# Nanobody changes at the surface of 8-oxo-dGTP diphosphatase

The target is 8-oxo-dGTP diphosphatase from Bacillota, with the sequence: MSIHVVAAIIRNKKNQILIARRREGKSLAGYFEFPGGKVDEGESHEVALIREIYEELGLHIEVGTFVKESEYTYEFGTIHLHGYDCSIIGEIPDKIESIDHDQVLWVETDELVRYRFAPADIPIVAVLGG

The starting nanobody, numbered sequentially rather than by an antibody scheme, is: DVQLVESGGGLVQAGGSLRLSCAASGFTIGDSTTYWGRQAPGKGREWVSGIRPRSDIGAYASSVKGRFTISRDNAKNTLYLQMNNLKPEDTALYYCVKVDYLRYDKLPVNDKKRYWGQGTQVTVSS

Every structure and binding effect here is a model prediction, and none is an experimental finding.

## CDR2 and the CDR3 loop

Round 1. Following G50K, the complex is predicted to be far less stable than with the parent sequence, here the starting design. Binder Gly50, in CDR2, makes a backbone hydrogen bond to target Tyr54, whereas the lysine variant finds no reliable binding pose. A long, charged side chain probably cannot fit where the backbone lies so close to the target helix. Glycine stays.

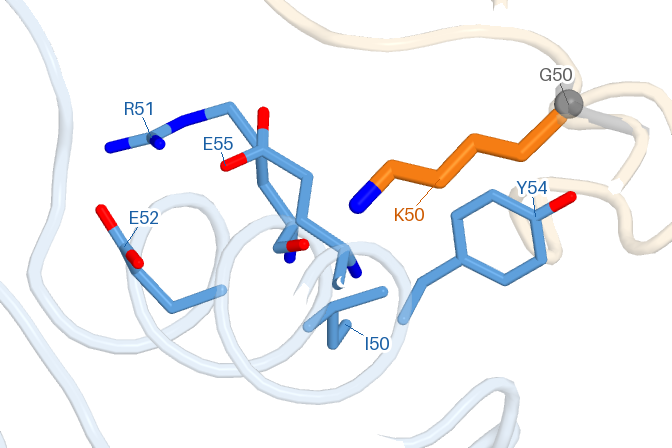
G50K laid onto the earlier pose near target Arg51, Tyr54 and Glu55, with the old side chain gray, the new one orange and target residues blue. Throughout, dashed lines are the polar contacts of just the one model drawn; the text counts only contacts that most of the models share.

Round 2. It seems from the prediction that N110D binds about as strongly as the parent sequence. In CDR3, Asn110 hydrogen-bonds to target Arg22, Glu33 and Glu56. Aspartate gives up those bonds, rests against target Lys38 and brings negative charge near target Glu52, Glu56 and Asp100. Binder Asp105 also loses its salt bridges. These contacts look poorer and do not explain the even result. The change is dropped.

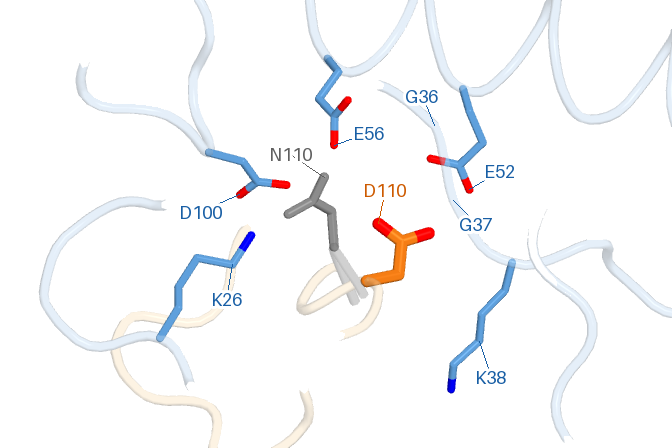
N110D with target Lys38, Glu52, Glu56 and Asp100.

Round 3. Looking at R52Y+P108V, the predicted binding verdict is unfavorable. In the parent sequence, Arg52 of CDR2 lies against target Tyr54 and Gly58, while Pro108 of CDR3 packs against target Leu28, Tyr74 and Phe76. The variant cannot be placed with confidence. Losing arginine's flexible reach or proline's rigid ring could be responsible, and neither change is kept.

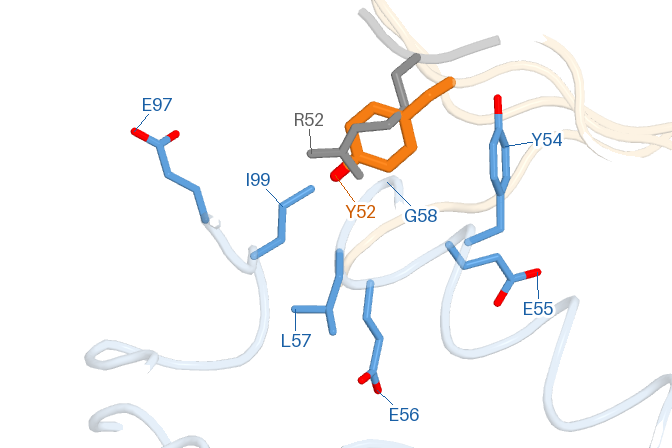
R52Y with target Tyr54, Glu55 and Gly58.

Round 4. For I51M+D111G, the predicted binding outlook is likely neutral. Ile51 in CDR2 has a backbone hydrogen bond to target Tyr54, which methionine only grazes. Glycine removes the salt bridge from CDR3's Asp111 to target Lys38, and binder Val109 stops packing on that lysine. This suggests that the Lys38 contacts are dispensable in this setting. The parent sequence stands.

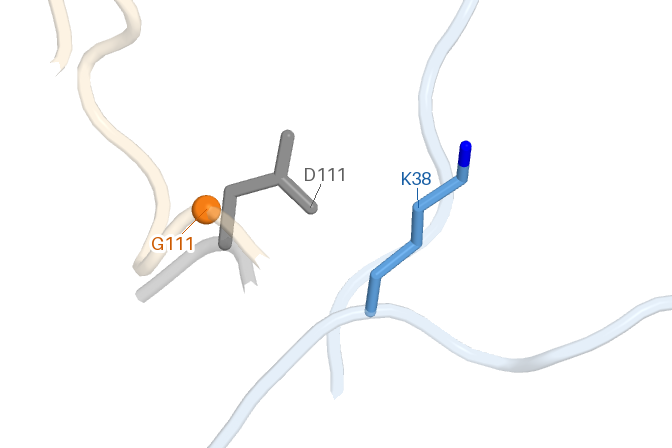
D111G with target Lys38.

Round 5. The model estimates that G50F+K106N diminishes binding. No dependable pose remains, so the Gly50 backbone bond to target Tyr54 cannot be confirmed. Lys106 in CDR3 only brushes target Ser27 and Phe76 to begin with. Crowding at position 50 is the likelier cause, as it would also fit G50K, although this pair does not isolate it. Both changes are discarded.

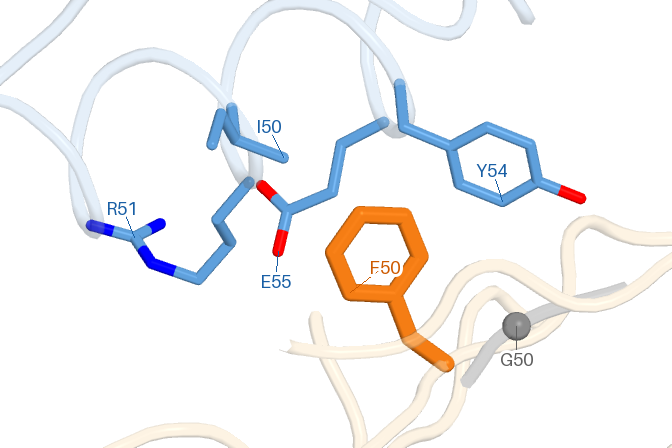
G50F with target Ile50, Arg51, Tyr54 and Glu55.

## CDR3 charges and the acidic patch

Round 6. Computed against the parent sequence, K112R is positive for binding. Lys112 in CDR3 already forms salt bridges with target Glu52, Glu55 and Glu56. Arginine keeps these, adds one to target Asp100 and extends its packing to target Glu56 and Ile99. Its broad guanidinium group can engage several carboxylates at once, which plausibly suits this acidic cluster better than lysine's single amine. K112R joins the parent sequence.

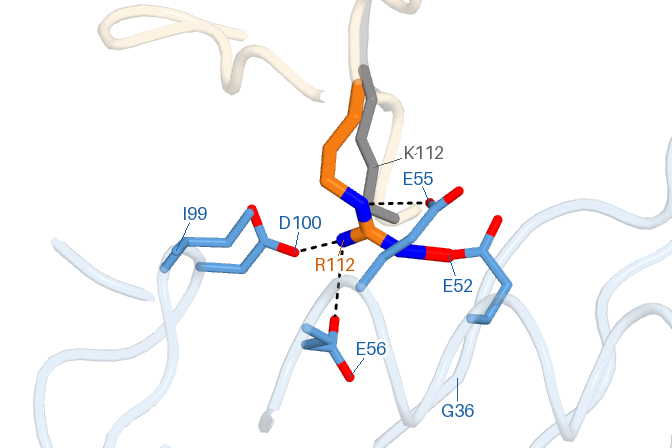
K112R with target Glu52, Glu55, Glu56, Ile99 and Asp100.

Round 7. Following K113E, the complex is predicted to be about equally stable. Neither lysine nor glutamate at this CDR3 position has a lasting target contact. Elsewhere, binder Leu107 gains packing on target Tyr74 but loses a backbone bond to target Arg22. Even next to binder Arg112, a charge reversal seems to matter little when the side chain has no partner. Lys113 is retained.

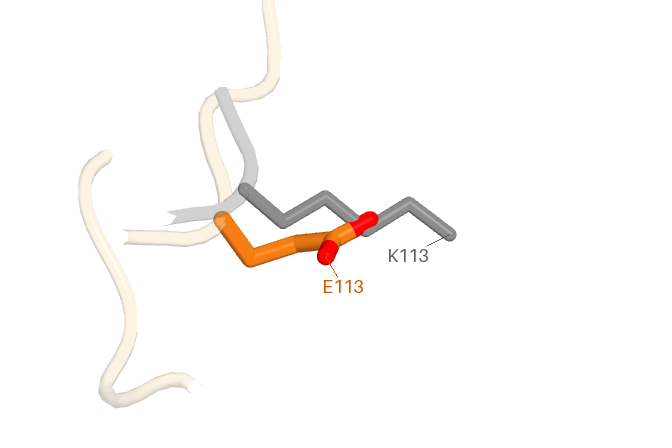
K113E, with no target residue close enough to be drawn.

Round 8. It seems that D100A+R103E binds more strongly than the parent sequence in the model. Both changes are in CDR3. Binder Asp100 has no stable contact, and alanine just reaches target Ile99. Arg103 skims target Arg23, Glu24 and Gly25, while glutamate makes no lasting contact.

Farther away, binder Thr33 now packs on target Tyr54 and binder Ala59 on target His60, though binder Arg114 loses its bridge to target Glu52. The benefit may come from a subtle reseating of the nanobody, and neither change can take sole credit. Both carry forward.

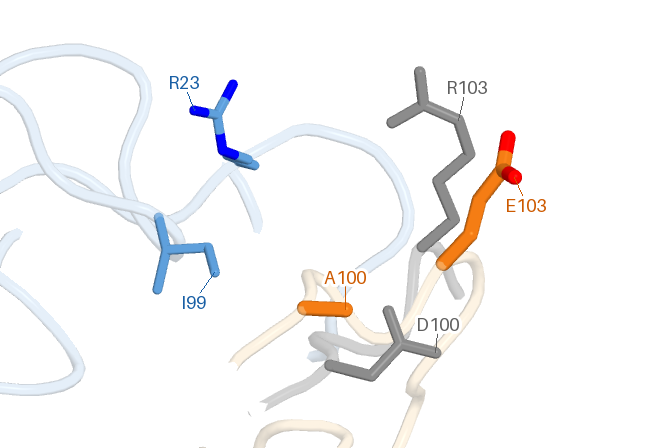
D100A+R103E with target Arg23 and Ile99.

Round 9. Looking at D105S+K106I, the predicted binding verdict is neutral. In the current parent sequence, these CDR3 residues only lightly touch the target loop from Gly25 to Ser27. Ser105 makes backbone-to-backbone hydrogen bonds with target Gly25 and Ser27, and the Ile106 backbone also bonds to Ser27. Such bonds at a loop edge may merely replace bonds to water. The pair is not adopted.

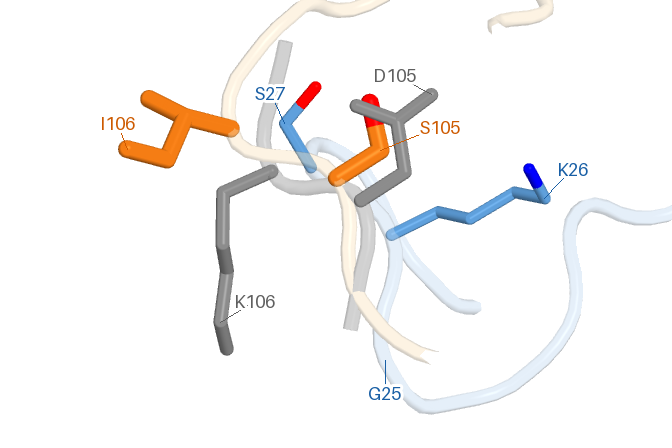
D105S+K106I with target Gly25, Lys26 and Ser27.

## The target helix and the hydrophobic contacts

Round 10. For T34F+R114Y, the predicted binding outlook is strongly negative. Thr34 in CDR1 has a backbone hydrogen bond to target Tyr54, but phenylalanine has no steady contact. Arg114 in CDR3 forms salt bridges with target Asp40 and Glu55, which tyrosine trades for hydrogen bonds to target Arg51 and Glu55.

Binder Thr33 and Tyr35 also stop packing on Tyr54, and Tyr35 loses its hydrogen bond to Glu55. New bonds from CDR2 apparently do not compensate. The disturbed CDR1, the missing salt bridges or both could account for the drop, and the parent sequence stays.

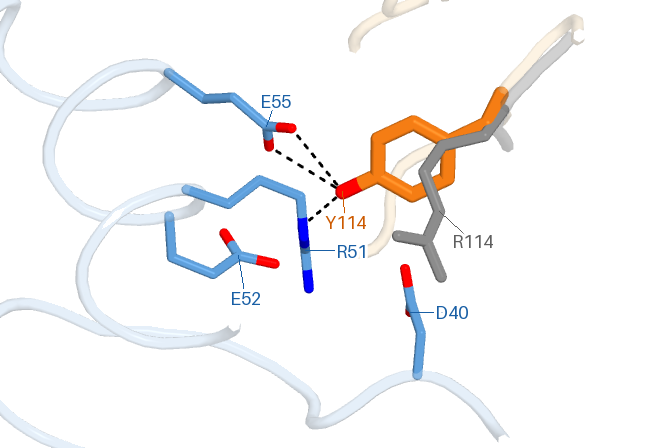
R114Y with target Asp40, Arg51 and Glu55, the old binder laid onto the new pose.

Round 11. The model estimates that I51L+L107V leaves binding essentially unchanged. In CDR2, leucine preserves the backbone bond from position 51 to target Tyr54. In CDR3, valine exchanges the Leu107 backbone bond to target Ser27 for packing on target Phe76. Both positions seem to tolerate a similar aliphatic residue, but neither change is kept.

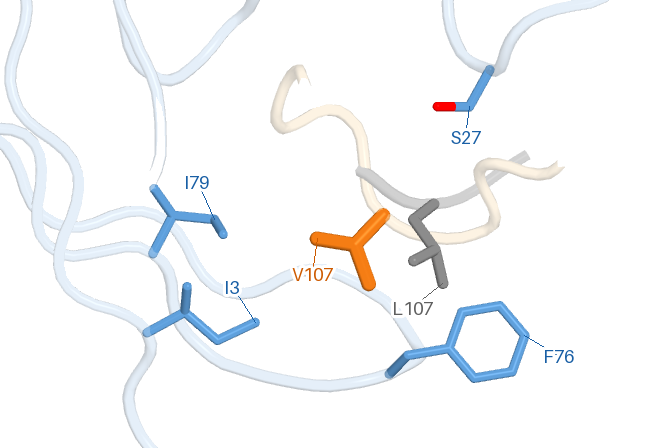
L107V with target Ser27 and Phe76.

Round 12. Computed against the parent sequence, V99I+K106P is positive for binding. In CDR3, binder Ile99 packs on target Glu55 as valine does, and Pro106 grazes target Ser27 as lysine does. The new contact is next door, where binder Leu107 settles against target Phe76. Isoleucine may fill space better, or proline may steady the loop, but their effects are not separated. Both enter the parent sequence.

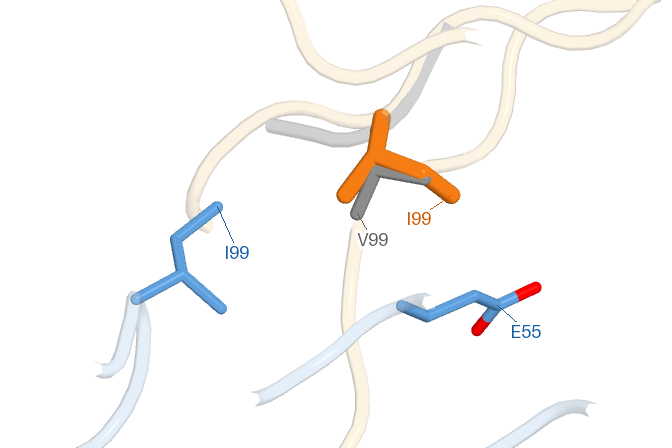
V99I with target Glu55 and Ile99.

Round 13. Following A59L, the complex is predicted to be more stable. Ala59 in CDR2 packs on target His60, while leucine reaches both His60 and Tyr54. Binder Arg52 also gains a hydrogen bond to the backbone of target Gly58. The larger nonpolar side chain probably helps by covering more of the two rings. A59L is carried forward.

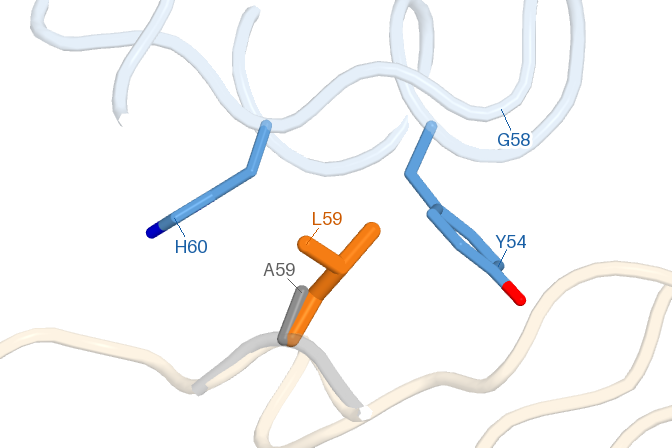
A59L with target Tyr54, Gly58 and His60.

Round 14. It seems that Y35R+I99K binds far less strongly than the parent sequence, going by the prediction. Tyr35 in CDR1 packs on target Tyr54 and Glu55 and hydrogen-bonds to the latter, which binder Ile99 also packs against. The variant yields no credible pose. Positive charges might look attractive near Glu55, but binder Arg112 and Arg114 already pair with it, and this spot probably needs snug, uncharged packing. Neither change survives.

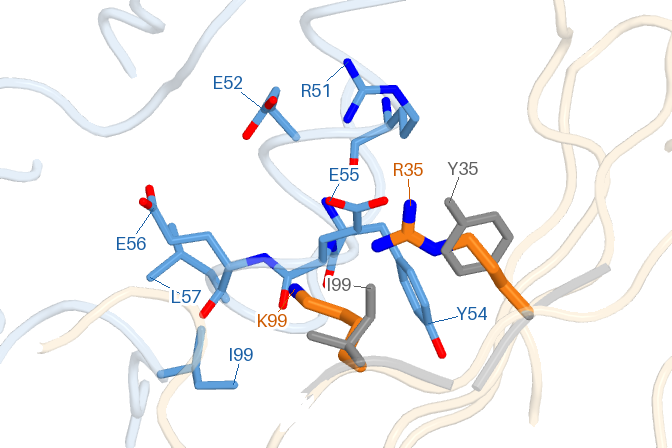
Y35R+I99K laid onto the earlier pose near target Arg51, Tyr54 and Glu55.

Round 15. Looking at T34N+Y35L, the predicted binding verdict is strongly unfavorable. Asn34 loses the threonine's backbone bond to target Tyr54. Leu35, lacking tyrosine's ring and hydroxyl, hardly reaches target Glu55. Binder Thr33 comes off Tyr54, and binder Arg114 loses its bridge to target Asp40. As in round 10, a loosened CDR1 accompanies a large drop, though neither change is tested alone. Both are dropped.

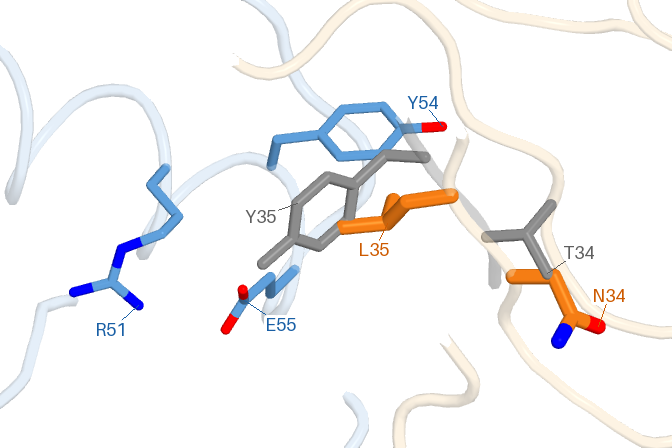
T34N+Y35L with target Arg51, Tyr54 and Glu55.

## What this target wants from a binder

The best design comes from round 13 and carries A59L+V99I+D100A+R103E+K106P+K112R. It has a confidently modelled interface and is predicted to bind far better than the starting nanobody.

Its sequence is: DVQLVESGGGLVQAGGSLRLSCAASGFTIGDSTTYWGRQAPGKGREWVSGIRPRSDIGLYASSVKGRFTISRDNAKNTLYLQMNNLKPEDTALYYCVKIAYLEYDPLPVNDRKRYWGQGTQVTVSS

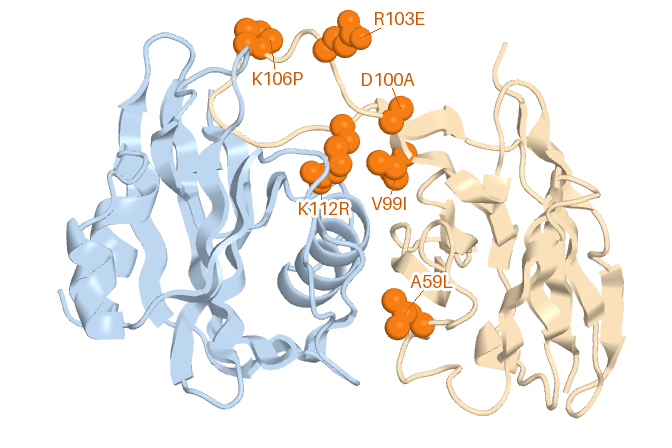
The whole final complex, with the target pale blue, the binder pale orange and the side chains that differ from the start as orange spheres.

The predictions favor a close fit around target Tyr54 and Glu55. On the binder, that means keeping Thr34 and the aromatic, hydrogen-bonding Tyr35, a tiny residue at 50 and an aliphatic one at 99. Framework Trp47 packs here too but is never varied. Leucine at 59 and arginine at 112 have the clearest support, since each improves predicted binding alone, one by apparently covering target Tyr54 and His60, the other by spanning the acidic cluster.

Binder Arg114 adds salt bridges, while Leu107, Pro108 and Val109 supply nonpolar contacts to target Phe76, Leu28, Tyr74 and Val5. Binder positions 51, 105, 110, 111 and 113 tolerate the changes tried, without a predicted gain.

The predictions argue against bulk at binder position 50, positive charges at 35 and 99 together, replacing Arg52 and Pro108 together, and anything that pulls CDR1 away from the target helix.